The target was 2-oxoacid:ferredoxin oxidoreductase subunit gamma.

Target sequence: MGNSKIEITLSGSGGQGLILAGFVLAEAAGIIEGKEVVQTVMYGPEARLGTSRSDVIISENHISYPKVVNPDILVVLSQDAYDKFKSIVKDKGIIVADTTFVNCEDIGNIIKIPFTQIARERIGTPLVANMMVLAYISRKFKLVRHDSLIKAVKRRVKEKYIELNLRALEEGNNIG

Starting nanobody, numbered sequentially along the chain: EVQLVESGGGLVQAGGSLRLSCVASGITVGDDALAWYRQPPGNERDWVATIHLDFIDYADSVKGRFTVSRDNAKNTLYLQMNSLEPEDTATYYCWDYDDDIWGQGTLVTVSS

In silico complex, binder last:
Amino acid sequence: MGNSKIEITLSGSGGQGLILAGFVLAEAAGIIEGKEVVQTVMYGPEARLGTSRSDVIISENHISYPKVVNPDILVVLSQDAYDKFKSIVKDKGIIVADTTFVNCEDIGNIIKIPFTQIARERIGTPLVANMMVLAYISRKFKLVRHDSLIKAVKRRVKEKYIELNLRALEEGNNIG
Amino acid sequence: EVQLVESGGGLVQAGGSLRLSCVASGITVGDDALAWYRQPPGNERDWVATIHLDFIDYADSVKGRFTVSRDNAKNTLYLQMNSLEPEDTATYYCWDYDDDIWGQGTLVTVSS
């Protein structure tokens, strides 16, 4: 990796599972691949009842400043998240928007994929769109190996839902 | 023990309205990811709507006509169905994603 640090913000509505997605990414990168990782989650009524945000920093080197101020990758699964956070992404950063819910302006470098619509159609539930997104960005931006995501899901997700979430990872890994 | 009991189904004319209820025990409706599915006669179950915390999502075929909601004091999930069409005829089920528990279903018949 030419850059030793990458900062990711995962955002959307409360209930879209972005805190879990952040945990899965952090476990894949830190525990499984042995990289330096910081995860910050928003807790409390405001974070649960509106825009949800989970930040992950992945680095080959020690992380001395544990906050994401301007992410390299901004994921938005809701219109409110897009409107709230679109301006914080780095100048050369990338927005990944779930076009099922997000109408995007023609600004910056935006990847537009209807993740939740794909989850509805291919899997039968919108509840696993978070894992689909995670697999997509991990492959696209070389964050973690796909098999590391599989191992992290097996550790974090209830046994009865592991297969459903692995299907979502597979679908996300196969997007474009 | 988790149980989900649907009620409120019946016969209604096209254009009419109906409200389904799903009374839960053994879970807290405000915490779990919950969904409505429907099974039209002779067909597979189709996803209708999901609610989890602030997240609410609807199948395209019902968007704008159906509203999912909950009453935490009564531990009850609701499906308000407006502008009903004959194609909405189905047995409606509530589903708790977190425990993989289904209710027994309530039949909705929409006549022309």

All structures and binding outcomes described here were predicted by computation, not measured.

The first trial introduced D57V into CDR2 of the nanobody, and computed binding went down sharply. D57 had rested against target F101 and P126 and formed a salt bridge with target R120. Valine could offer a nonpolar surface but no charge to pair with the arginine, which may be why the variant had no reliable pose. The starting design remained the template, the best design so far and the basis for the next mutation.

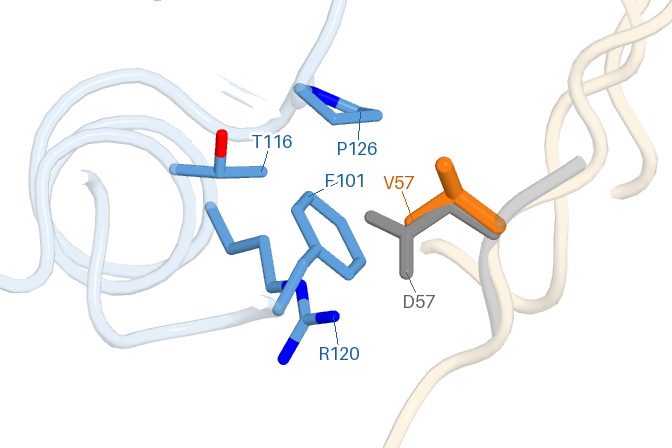
D57V laid onto the starting pose near target F101, T116, R120 and P126, with the old side chain gray, the new one orange and target residues blue. Here and below, any dashes link polar atoms that lie close in one sampled model; a bond that most other predictions lack is treated as absent in the text.

Trial 2 tested D99N in CDR3, which came out far ahead in the prediction. The backbone of D99 had donated or accepted a hydrogen bond with target K160, whereas N99 only grazed target K160 and Y161. The mutation removed a negative charge from an acidic loop while preserving side-chain size, but the contacts did not explain the gain. The D99N design became the template.

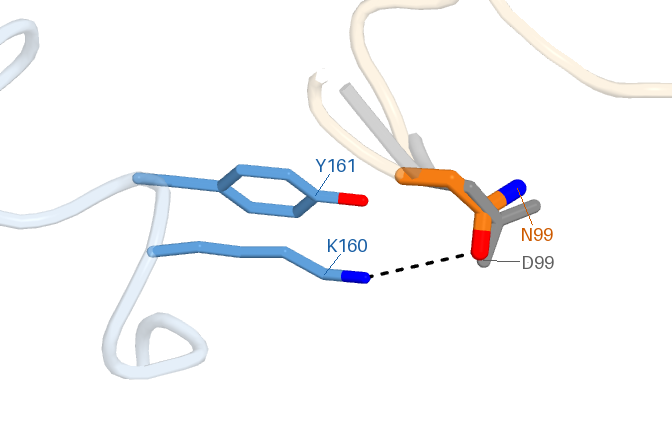
D99N beside target K160 and Y161.

With D57M, trial 3 ranked far worse than the template and gave no dependable pose. Methionine is longer and more flexible than valine and might have lain along target F101 and P126, but it was equally unable to form the salt bridge with target R120.

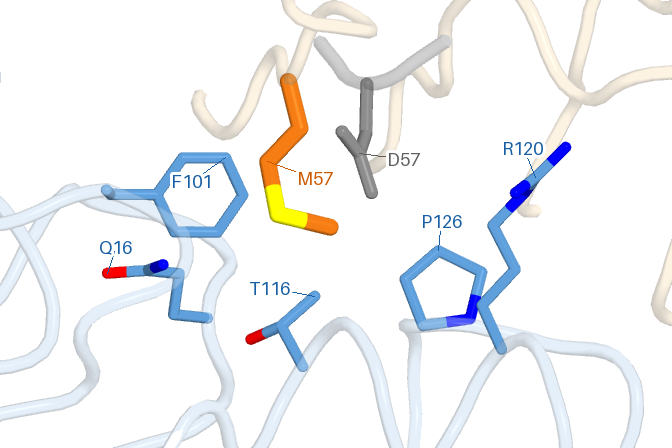
D57M with target Q16, F101, T116, R120 and P126.

Trial 4 combined T50M and F55R in CDR2, and computed binding fell steeply. T50 had packed against target P126 and L127. F55 had contacted the same pair, along with target G15, Q16 and F101, while its backbone hydrogen-bonded to that of target G14. No convincing complex was predicted. Either a longer residue at 50 or a charge in the largely nonpolar site around 55 could have been responsible.

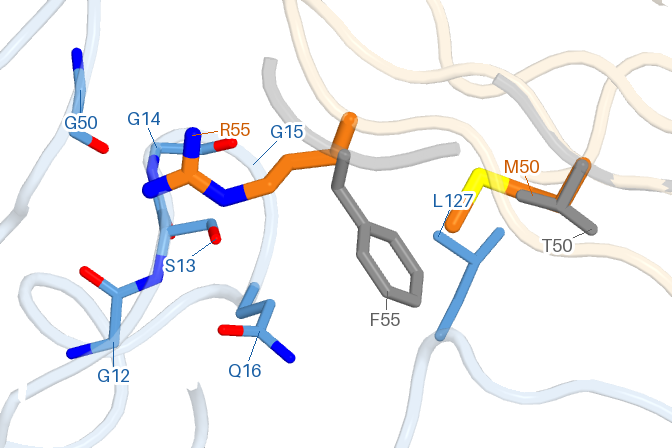
T50M and F55R laid onto the template pose, with target G12 to Q16, G50 and L127.

D57Y, in trial 5, came out far behind in the prediction, without a trustworthy pose. An aromatic ring might have suited target F101 and P126, but it added bulk and removed the charge facing target R120. Three uncharged replacements of different shapes had now fared alike, suggesting that the salt bridge was the important feature of D57.

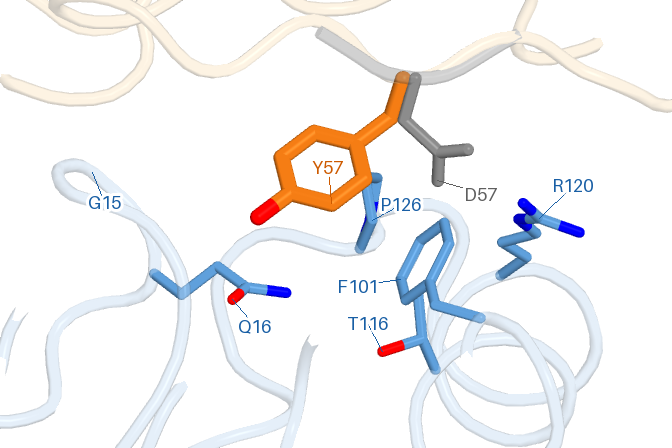
D57Y laid onto the template pose, with target G15, Q16, F101, T116, R120 and P126.

In trial 6, F55Y sent computed binding far down. The mutation added only a hydroxyl to the ring that had sat among target G15, Q16, F101, P126 and L127, yet the nanobody could no longer be placed with confidence. The site may have lacked room for the extra group, or a partner for it once buried.

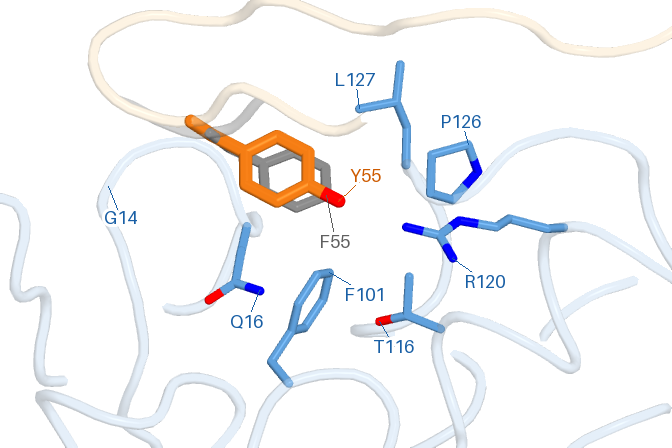
F55Y with target G14, Q16, F101, T116, R120, P126 and L127.

Trial 7 made F55H, which also ranked far worse and left the pose uncertain. Histidine kept a flat ring, but a smaller and more polar one, probably a poorer match for target F101, P126 and L127.

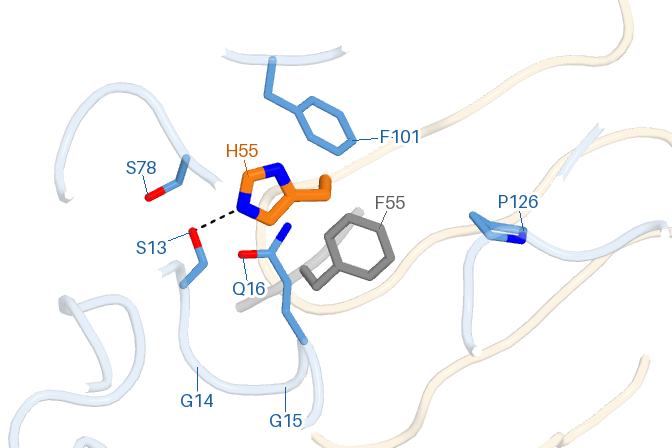
F55H with target S13 to Q16, S78, F101 and P126.

N99Q, the CDR3 mutation of trial 8, fell far behind the template in the prediction. N99 had brushed target K160 and Y161, and Q99, longer by one methylene, brushed only Y161. So small a change in contacts did not account for the loss. Because glutamine is also neutral, the earlier gain was unlikely to reflect charge removal alone, and the loop may have preferred the shorter amide.

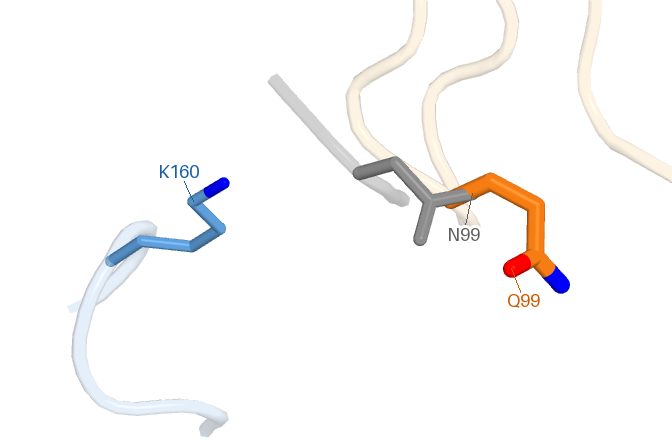
N99Q beside target K160.

Computed binding dropped markedly with F55L in trial 9, and no reliable pose emerged. Leucine preserved the hydrophobic character of F55 but not its broad, flat face. Together with the tyrosine and histidine results, this suggested that the site between target G15, Q16, F101 and P126 selected for shape as well as low polarity.

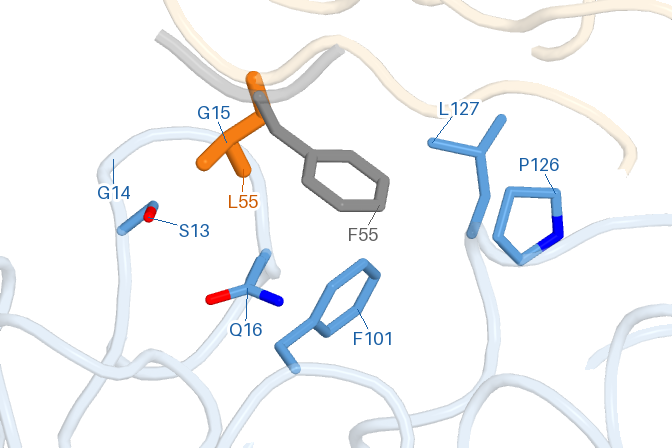
F55L laid onto the template pose, with target S13 to Q16, F101, P126 and L127.

Trial 10 placed Y58E in CDR2 and ranked about level with the template, which was retained. Y58 had made only glancing contact with target R120, and E58 made no lasting contact with the target. A negative charge apparently gained nothing here, unlike at neighboring position 57, where the side chain engaged the arginine.

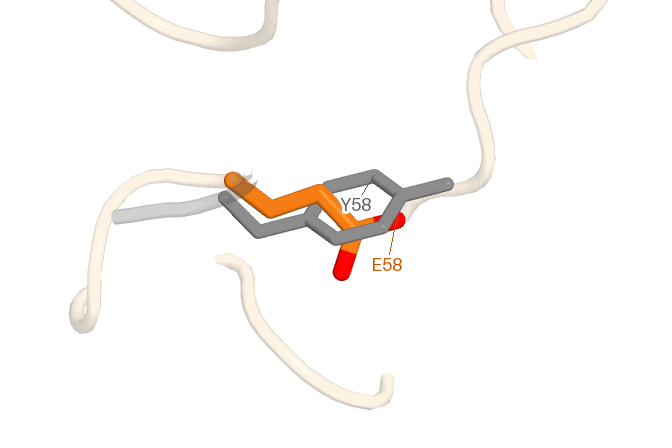
Y58E, with no target residue close enough to be drawn.

For trial 11, D54E in CDR2 was paired with Y97D in CDR3, and the variant ranked far worse, with no credible pose. D54 had lain against target G14, joined to it by a hydrogen bond between backbones. Y97 had packed against target L127, Y161 and L164 and hydrogen-bonded to target N165. Glutamate may have crowded the glycine-rich loop, and aspartate put a charge against a hydrophobic patch, but their effects could not be separated.

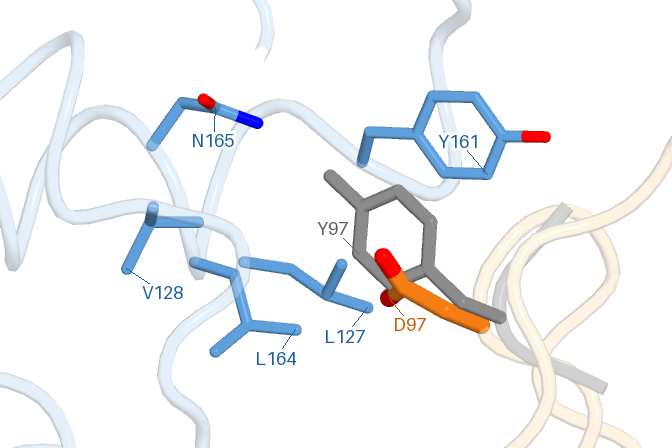
Y97D laid onto the template pose, with target L127, V128, Y161, L164 and N165.

F55Q and Y97H together, in trial 12, lowered computed binding greatly and left no well-defined complex. Both exchanged a large aromatic residue for a smaller, more polar one, at 55 against target F101 and P126 and at 97 against target L127, Y161 and L164. Given the other results at 55, F55Q alone might have sufficed, so the trial said little about histidine at 97.

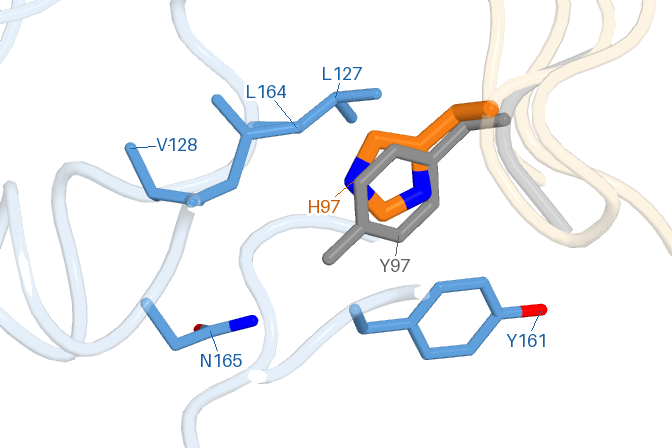
Y97H laid onto the template pose, with target L127, V128, Y161, L164 and N165.

Trial 13 tested Y97F alone, and computed binding stayed about the same. F97 lost the hydrogen bond to target N165 and the packing on target Y161, but stayed against target L127 and L164, reached target V128 and made a backbone hydrogen bond to Y161. The hydroxyl thus seemed dispensable when the ring remained. The template kept Y97.

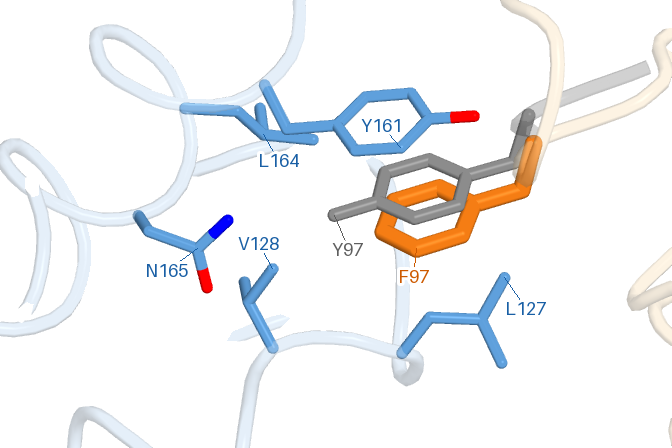
Y97F with target L127, V128, Y161, L164 and N165.

D54Y came out far behind in the prediction in trial 14, and its pose was unresolved. D54 had sat directly against target G14, where a bulky ring could plausibly have prevented the close approach needed for the two backbones to hydrogen-bond.

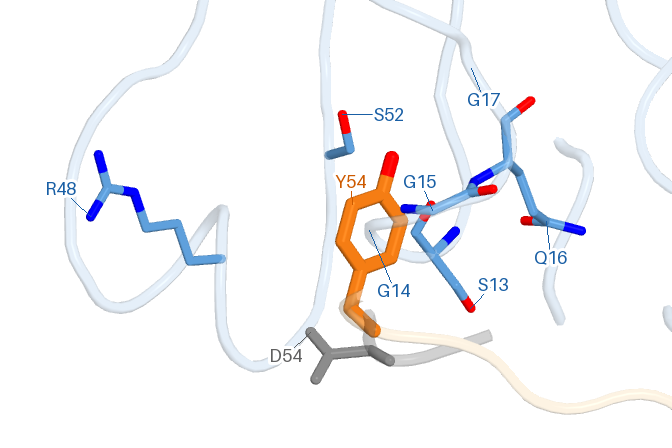
D54Y laid onto the template pose, with target S13 to G17, R48 and S52.

Trial 15 combined D54S and Y58V in CDR2 and ranked better than the template. S54 kept the backbone pairing with target G14 and, in place of the packing made by D54, added a second hydrogen bond to the G14 backbone. A small hydroxyl-bearing side chain seemed well suited to this exposed main chain. V58, like Y58, scarcely reached target R120. The contacts pointed toward S54, but neither mutation was tested alone, so neither could be credited. Both were carried forward.

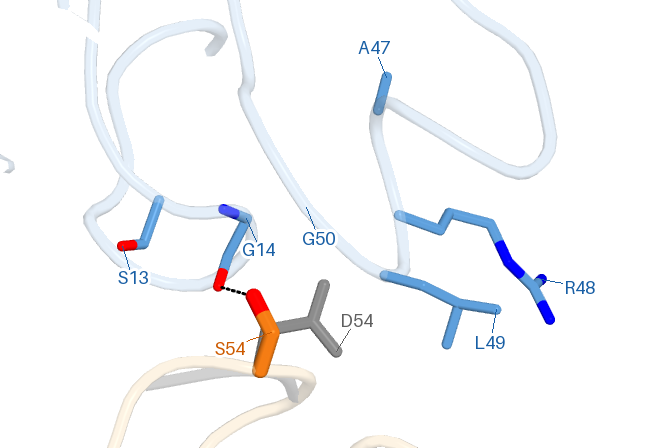
D54S with target S13, G14 and A47 to G50.

The best design overall carried D54S, Y58V and D99N. It ranked far better than the starting nanobody, and its interface was predicted with confidence.

Its sequence was: EVQLVESGGGLVQAGGSLRLSCVASGITVGDDALAWYRQPPGNERDWVATIHLSFIDVADSVKGRFTVSRDNAKNTLYLQMNSLEPEDTATYYCWDYDNDIWGQGTLVTVSS

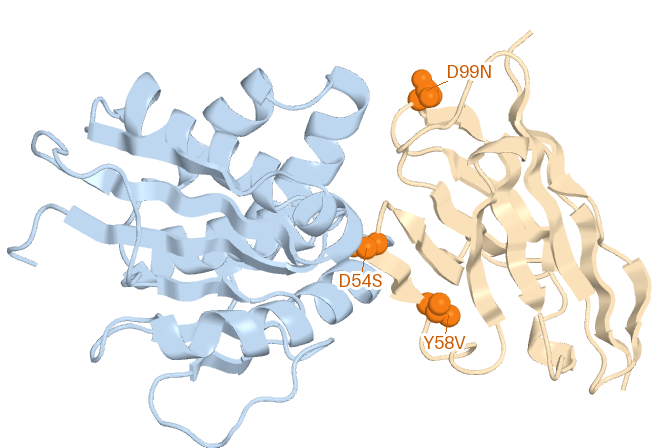
The whole final complex, with the target pale blue, the nanobody pale orange and the side chains that differ from the start as orange spheres.

Taken together, the predictions favored an interface anchored by CDR2. They favored phenylalanine at nanobody position 55, against target G15, Q16, F101 and P126, and aspartate at 57, paired with target R120. At 54 they were consistent with a small polar residue that let the backbone meet target G14, while 58 lay at the margin and tolerated change. In CDR3, either tyrosine or phenylalanine suited position 97 on the patch around target L127 and Y161, and asparagine was preferred at 99 for reasons the contacts did not reveal.

Further modelled contacts were never varied alone and had no established preference. These included nanobody A33, W47 and T50 around target P126 and L127, H52 and L53 on the glycine-rich loop, Y37 at target G124, D60 at target R120, and D98 and D100 near target K158 to Y161. The predictions argued against removing the charge at 57, replacing F55 even conservatively, adding bulk at 54 or lengthening the amide at 99.